The target was a DNA-binding transcriptional regulator of the MarR family from Bacillota, possibly a single domain of the full protein. Its sequence was: MDIIEFKILNTAIERVLNQELAELDITYMQAYVIGYLNMNRTQEICQKNIEHSLGLTHPTVSSILNRLEEKKLIMTEPLESDRRYKKIVLTDKSSAMTTAIEEKIGKITERIFAGLSMDEIESLSGVIKKLTKNIK

The site was a mostly helical surface with one short loop, where acidic side chains lay among hydrophobic ones. The binder was a 119-residue nanobody, numbered here sequentially along the chain and not by an antibody scheme. It began as: EVQLVESGGGLVQPGGSLRLSCAASGRTSSIVAMGWFRQAPGQEREFVALIYWYSGRTDYSDSAKGRFTISRDNAKNTVYLQMNSLKPEDTGVYFCAARLVFSGGLPYWGQGTQVTVSS

Predicted complex (target, then binder):
């Protein structure tokens, strides 16, 4: 197996996802942030949580968040535990989009994993986690 | 954030039928697939059937093909497993599973329902 196969697969997945999400005027990374915030509504989520979740640098996540804020899909509020820091929350506009986002990503997920059982998908997930741990 | 509740298990004679149900609640809009696994005493949990939420495409284990039918009711967020021509080797705890977007690919599991096929 050649490492370039990971890049080829990822590029193809991102292209398809971005095409499907274009009618919502968001990219896949923007949709992921909205989905992450939606799944974690009961927690105070700051930029560092998103950086850790995506494995991305502070400047890269800042760029994503700035674009989401420009589109009025997120806003910030003082963090209750330390008001010098800001928590990131969904707006009514993005909250209204979550079902559509999940539907589009769900349909593409079906395409990508077509022909794989749940056991195979679980095994693949475990292998990916081991690879990620090796290069930390 | 998704809860799965199975029902419909019981005791049945060989050759009989049962219909299992699994109702999903919580953040069900993120469901991509639902399915059934089973576990006999002392055995590993094994795949039985899967239905994809949007296309309705199904997959079955070799042991289930021709005897079991998985179906769905999207309005109720419920899947069904119609089990016909049951055999003693079908005995076990049947678990409902769901795969969601944004969940990291890991399935959510129900508590299980017992199916016993015995004369």
């Amino acid at each position: 197996m050649d490492i370039i196969e990971f890049k080829i697969l990822n590029t193809a997945i991102e292209r398809v996802l971005n095409q499907e999400l274009a009618e919502l005027d968001i990219t896949y990374m923007q949709a992921y942030v909205i989905g992450y915030l939606n799944m974690n509504r009961t927690q105070e989520i700051c930029q560092k949580n998103i950086e850790h979740s995506l494995g991305l640098t502070h400047p890269t996540v800042s760029s994503i968040l700035n674009r989401l804020e420009e589109k009025k899909l997120i806003m910030t509020e003082p963090l209750e535990s330390d008001r010098r820091y800001k928590k990131i929350v969904l707006t009514d506009k993005s909250s209204a989009m979550t079902t559509a986002i999940e539907e589009k990503i769900g349909k593409i997920t079906e395409r990508i994993f077509a022909g794989l059982s749940m056991d195979e998908i679980e095994s693949l997930s475990g292998v990916i986690k081991k690879l990620t741990k090796n290069i930390k | 954030e998704v809860q799965l509740v199975e029902s419909g298990g019981g005791l049945v004679q060989p050759g009989g039928s049962l219909r299992l149900s699994c109702a999903a609640s919580g953040r069900t809009s993120s469901i991509v697939a639902m399915g059934w696994f089973r576990q006999a005493p002392g055995q590993e949990r094994e795949f039985v059937a899967l239905i994809y939420w949007y296309s309705g495409r199904t997959d079955y284990s070799d042991s289930a093909k021709g005897r079991f039918t998985i179906s769905r009711d999207n309005a109720k967020n419920t899947v069904y497993l119609q089990m016909n021509s049951l055999k003693p080797e079908d005995t076990g705890v049947y678990f409902c599973a769901a795969r969601l977007v944004f969940s990291g690919g890991l399935p959510y599991w129900g508590q299980g329902t017992q199916v016993t096929v015995s004369s």

Nothing was tested at the bench, so all structures and all changes in binding described here are model predictions.

In the starting design, CDR1 touched the target's E102 and T109, while CDR2 gathered around the target's E110. In CDR3, F102 lay against the target's Y32, G35, M39, I101, E102 and I105, and framework residues helped cover the target's M118. This design was the first lead, and each new design was made from the current lead and compared with it.

With W53F/G104W, the modelled complex seemed far more loosely bound. The binder's W53, in CDR2, had hydrogen-bonded through its backbone to the target's E110, and G104, in CDR3, had only grazed the target's S125. The new design could not be placed reliably on the target, so no contacts explained the loss.

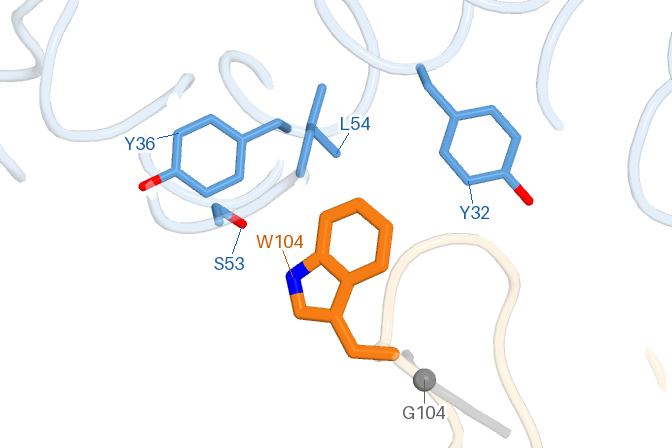
G104W is shown with the old side chain in gray, the new one in orange and the target's Y32, Y36, S53 and L54 in blue. Throughout, dashed lines are the polar contacts of just the one model drawn; the description keeps to bonds found in a majority of the models.

The model suggested that A33F/Y52F left affinity higher than before. In CDR1, A33 had made no lasting contact, whereas F33 packed against the target's M118, which framework F37 no longer touched. In CDR2, F52 gave up the tyrosine's hydrogen bonds to the backbone of the target's F113 and L116, but rested against E110 and F113, and the binder's R57 took over those bonds. The pair plausibly added hydrophobic contact while keeping the backbone satisfied. This became the current lead.

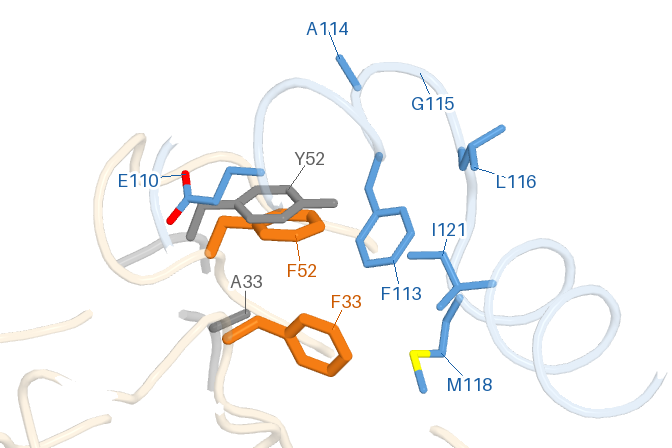
Y52F and A33F are shown with the target's E110, F113, L116 and M118.

R27Y/Y54L seemed, in the prediction, to diminish affinity. In CDR1, R27 had formed a salt bridge with the target's E102; Y27 hydrogen-bonded to the target's E102 and N38 and lay against N38 and M39. In CDR2, L54 kept the tyrosine's contacts with the target's G106, K107 and E110 but fell short of E103. Either the lost charge pair or the shorter reach may have mattered.

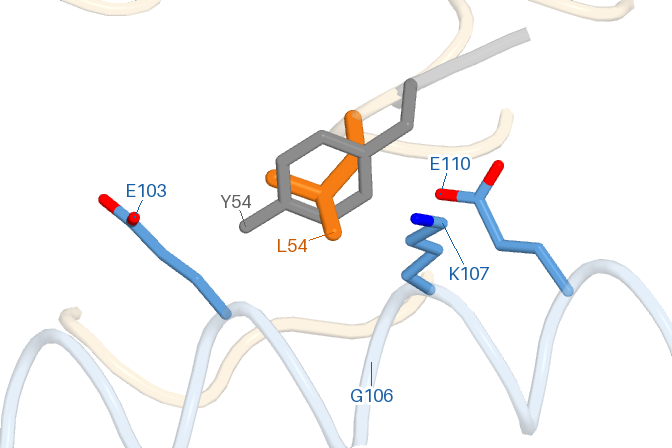
Y54L is shown with the target's E103, G106, K107 and E110.

The predicted interface of S30Q/R57K/F102V was likely far worse than that of the current lead. Q30, in CDR1, added a hydrogen bond to the target's E102. However, K57 lost the arginine's bonds to the target's F113 and L116, and the binder's D59 lost its bond to the backbone of the target's M118. V102 touched only the target's M39, leaving the patch that the phenylalanine had covered. Lysine offers fewer hydrogen-bond donors than arginine, and valine less surface than a ring, so both were plausible causes.

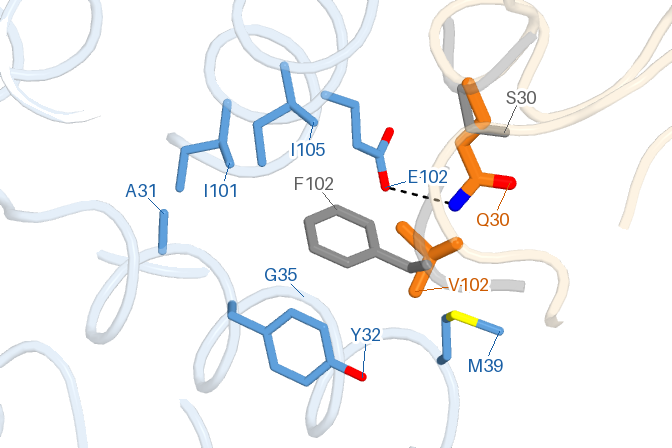
F102V and S30Q are shown with the target's Y32, G35, M39, I101, E102 and I105.

With F52L/V101N, the complex was predicted to be more loosely bound. L52 stayed against the target's E110 but lost F113, as did the binder's R57. In CDR3, V101 had packed against the target's E102 and I105; N101 kept I105 and hydrogen-bonded to T109. The binder's S30 and F102 also shed some packing, and the new bond apparently did not make up for these losses.

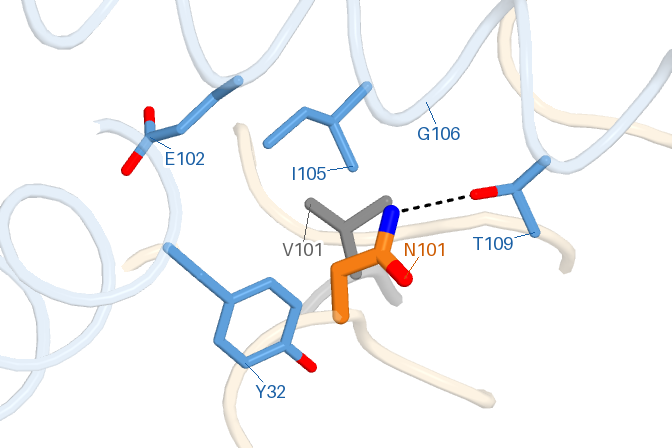
V101N is shown with the target's E102, I105 and T109.

The model suggested that S29Y/S30N/D59H left affinity far lower. In CDR1, S29 had hydrogen-bonded to the target's E102 and S30 had rested against it. In CDR2, D59 had touched the target's S117 and bonded to the backbone of M118. Both ends of the interface changed together, and no dependable arrangement emerged to show which mattered.

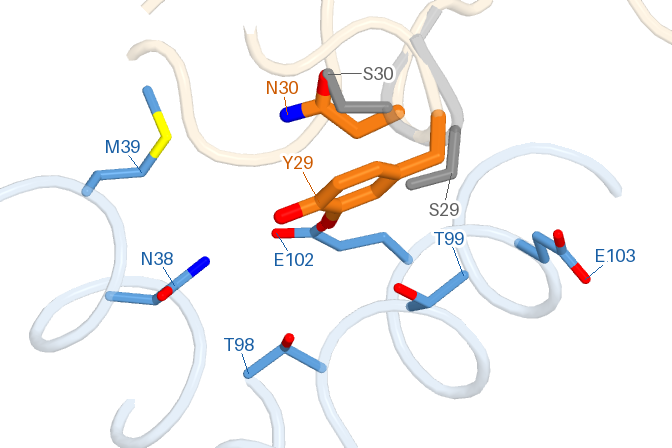
S29Y and S30N are shown with the target's T99, E102 and E103.

S29G/V32L/Y54L was expected to diminish affinity. Without the serine hydroxyl, G29 lost the hydrogen bond to the target's E102. L32, in CDR1, kept the valine's contact with the target's T109 and added G106. L54 no longer packed against the target's E103 or E110, the binder's W53 lost its backbone bond to E110, and the binder's R27 came near the target's like-charged R41. Any of these setbacks could have contributed.

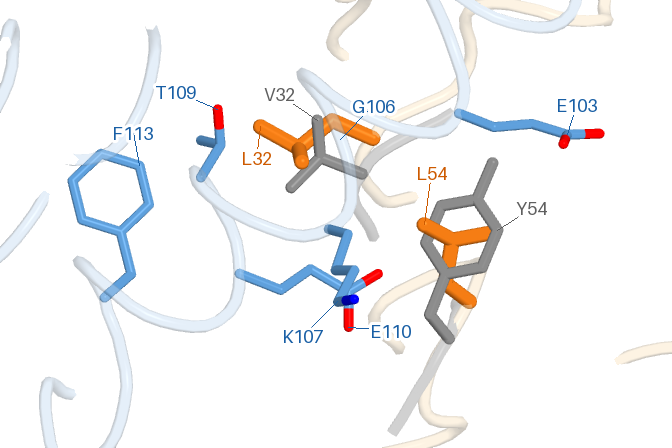
Y54L and V32L are shown with the target's E103, G106, K107, T109 and E110.

For S29R/S103Y, the computed interface was likely worse than the current lead's. R29 lay against the target's T99, losing the serine's bond to E102 without forming a salt bridge. In CDR3, S103 had only brushed the target's M39, and Y103 packed against the target's Y36. A positive charge near an acidic surface was apparently not enough to replace a well-placed hydroxyl.

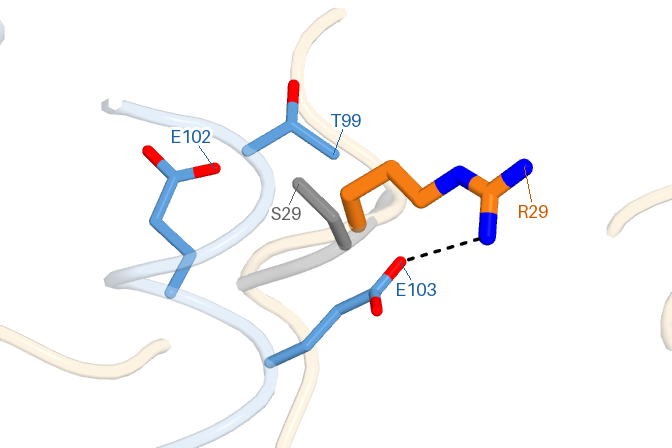
S29R is shown with the target's T99, E102 and E103.

With S30R/D59I/F102E, the modelled complex seemed more loosely bound. R30 kept contact with the target's E102 and extended to M39. I59 lost the aspartate's contacts with the target's S117 and M118, and the binder's R57 let go of the target's L116. The glutamate at binder position 102 hardly met the target at all, which made chemical sense for a largely hydrophobic patch bordered by the target's own E102.

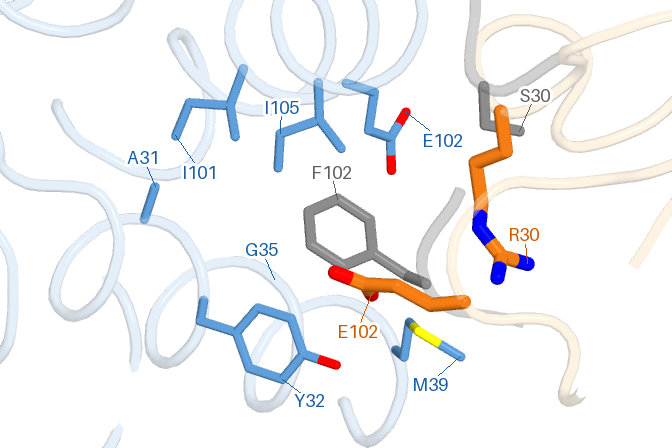
F102E and S30R are shown with the target's Y32, G35, M39, I101, E102 and I105.

The model suggested that S29L/F52L left affinity far lower than before. L29 could not reproduce the serine's bond to the target's E102, and L52 again lost the target's F113. The binder's R57 and D59 also lost all their bonds to the backbone at the target's F113, L116 and M118. Although framework F37 returned to M118, the ring at binder position 52 appeared to help keep this network in place.

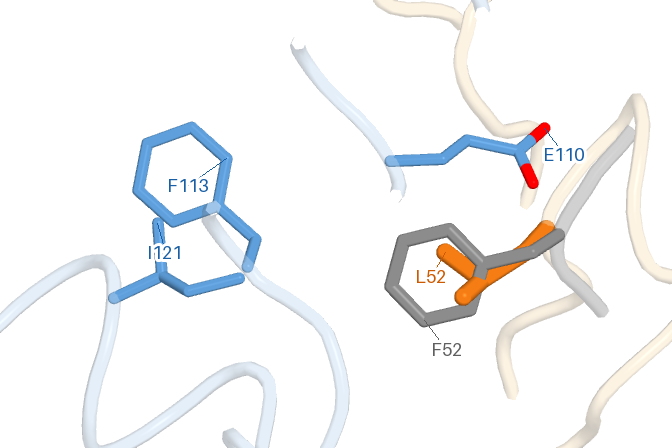
F52L is shown with the target's E110, F113 and I121.

F52M/F102V/S103G was predicted to diminish affinity sharply. M52 touched the target's E110 but not F113, and the binder's R57 lost its bond to F113. V102 reached only the target's G35 and M39, while G103, like the serine, scarcely touched M39. Removing rings from two separate patches probably cost too much packing.

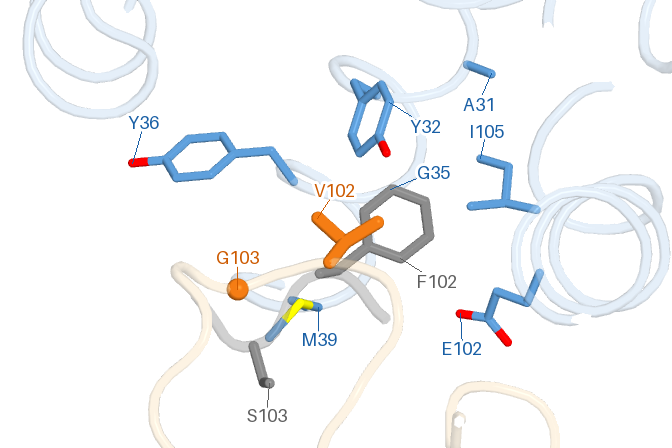
F102V and S103G are shown with the target's Y32, G35, M39, E102 and I105.

The predicted interface of F33W/F52N/Y54D was likely far worse than that of the current lead. The original rings had covered the target's M118, F113 and the helix from E103 to E110. The model found no convincing placement for the new design. An aspartate between the target's E103 and E110 might be repelled, but no contacts were available to support that reading.

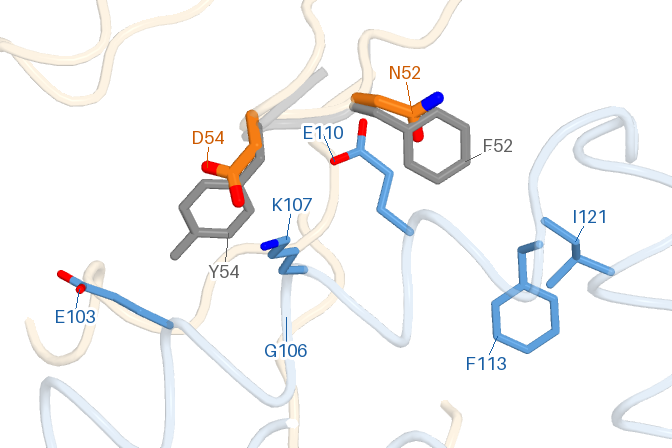
Y54D and F52N are shown with the target's E103, K107, E110 and F113.

With M34I/G104R, the complex was predicted to be more tightly bound. Binder position 34, in CDR1, made no lasting target contact as either methionine or isoleucine. G104 had made none either, but R104 reached out from CDR3 to hydrogen-bond with the backbone of the target's S53, and the binder's R27 gained a bond to the target's T98. The arginine's new anchor was the more visible explanation, though I34 could have acted within the nanobody. Both replacements entered the current lead.

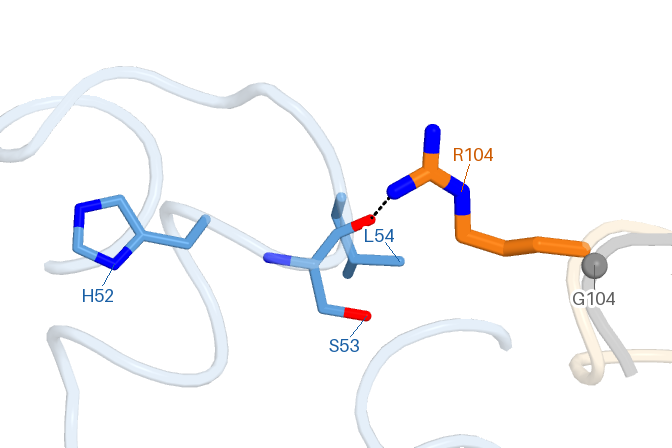
G104R is shown with the target's H52, S53 and L54.

The model suggested that F33W/F52K left affinity lower. W33 packed against the target's M118 just as the phenylalanine had. K52 kept the target's E110 but formed no salt bridge and lost F113, while the binder's R57 lost both backbone bonds. This resembled the other departures from phenylalanine at position 52, making the lysine the likelier cause.

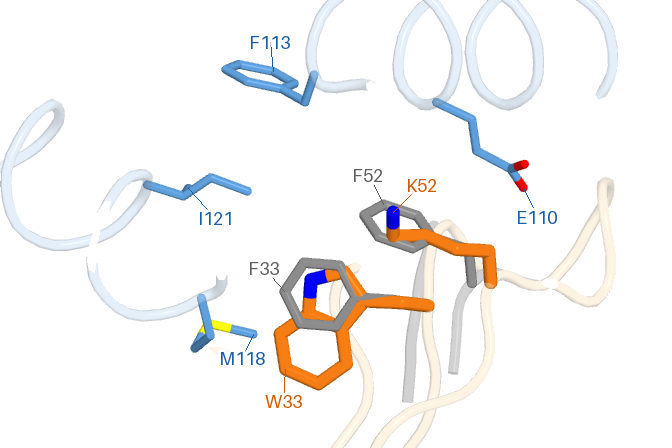
F52K and F33W are shown with the target's E110, F113, M118 and I121.

F52R/Y54R/D59H seemed to diminish predicted affinity greatly. R52 bonded to the backbone of the target's F113 and L116 in place of the binder's R57, but no longer packed against F113. R54 kept the tyrosine's contacts and added a salt bridge to the target's E103. H59 lost the aspartate's hold on the target's S117 and M118. The damage around the target's loop may have outweighed any benefit from the new charge pair.

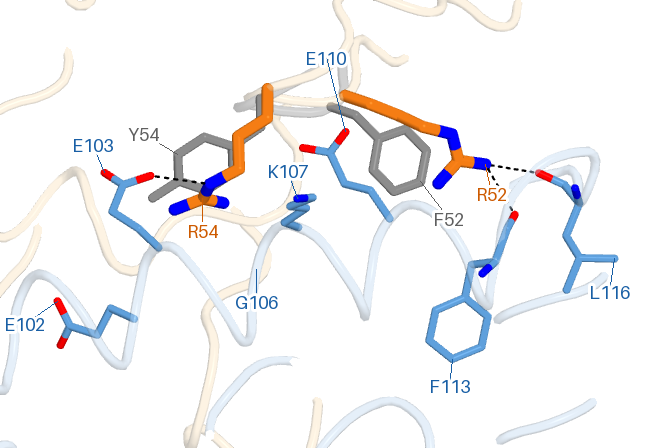
Y54R and F52R are shown with the target's E103, E110, F113 and L116.

For Y54F/Y108R, the computed interface was likely about equal to the current lead's. F54 kept its packing against the target's E103, G106 and K107 and its backbone bond to E110, though it no longer packed there. In CDR3, Y108 had only skimmed the target's M39, and R108 made no lasting contact. The binder's R27 lost its bond to the target's T98. Neither that bond nor the hydroxyl at position 54 appeared essential, and the lead stayed unchanged.

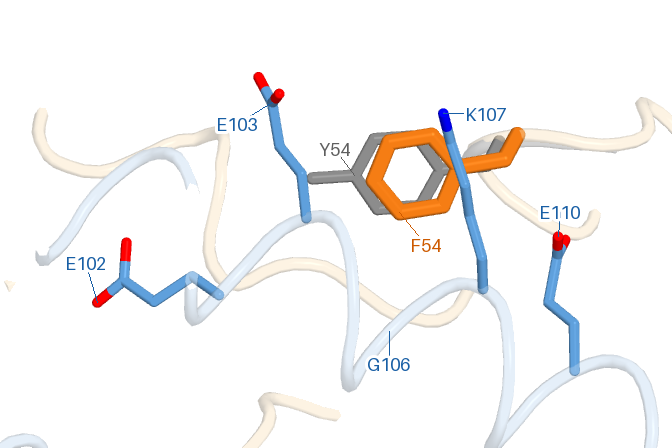
Y54F is shown with the target's E103, G106, K107 and E110.

With V32I/Y54R/R99L, the modelled complex seemed more tightly bound. I32 packed against the target's T109 as the valine had. R54 lay along the target's G106 and K107 and formed salt bridges with both E103 and E110. In CDR3, R99 had had no lasting contact in the lead, and L99 just brushed the target's F113. The binder's S29 gained contact with the target's E103, while V101 lost E102. Arginine plausibly suited the two glutamates, this time with the binder's F52 and D59 intact, although its contribution was not isolated. This became the current lead.

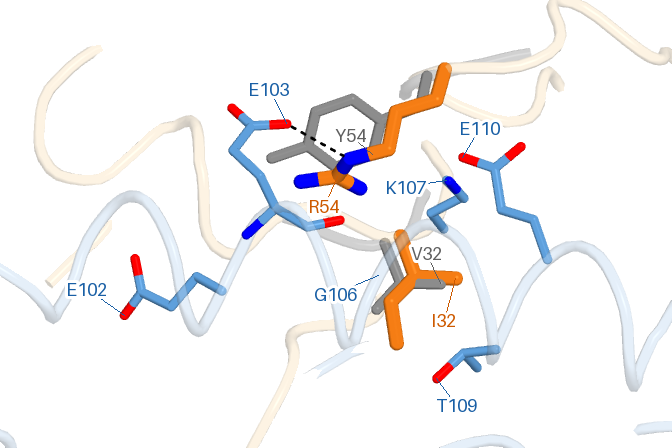
Y54R and V32I are shown with the target's E103, G106, K107, T109 and E110.

The model suggested that S29F/R54G/S55G left affinity far lower. F29 rested against the target's T99 and E102 without the serine's hydrogen bond. G54 lost both salt bridges and nearly all contact. In CDR2, G55 kept its backbone bond to the target's E110 but lost the serine's additional one, and the binder's W53 lost its bond too. Adjacent glycines may also have made the loop more flexible.

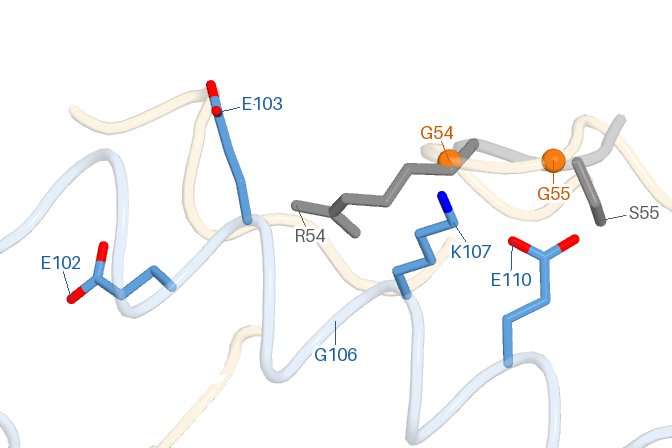
R54G and S55G are shown with the target's E103, G106, K107 and E110.

The best design overall carried V32I/A33F/M34I/Y52F/Y54R/R99L/G104R. It was predicted to bind far better than the starting design, with a confidently modelled interface. Its sequence was: EVQLVESGGGLVQPGGSLRLSCAASGRTSSIIFIGWFRQAPGQEREFVALIFWRSGRTDYSDSAKGRFTISRDNAKNTVYLQMNSLKPEDTGVYFCAALLVFSRGLPYWGQGTQVTVSS

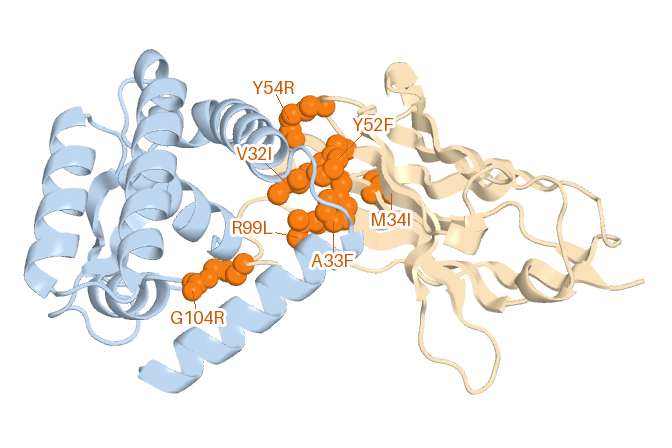
The whole final complex is shown with the target in pale blue, the binder in pale orange and the side chains that differ from the start as orange spheres.

The predictions favored a binder that paired the target's glutamates while covering its hydrophobic patches with rings. The target's E102 was met by R27 and the small hydroxyl of S29. Its E103 and E110 suited a long, positive side chain at binder position 54, supported by bonds from W53 and S55 to E110. The binder's F102 covered the patch around the target's Y32, G35 and I105, F52 covered F113, and F33 joined F47 and L50 on M118. The binder's R57 and D59 held the target's backbone from F113 to M118, and R104 reached that of the target's S53.

The predictions disfavored designs with a non-aromatic residue at binder position 52 or 102, any tested replacement of S29, R57 or D59, or leucine, aspartate or glycine at position 54. Because replacements always came in groups, these preferences remained inferences, best supported where the same contacts were lost repeatedly.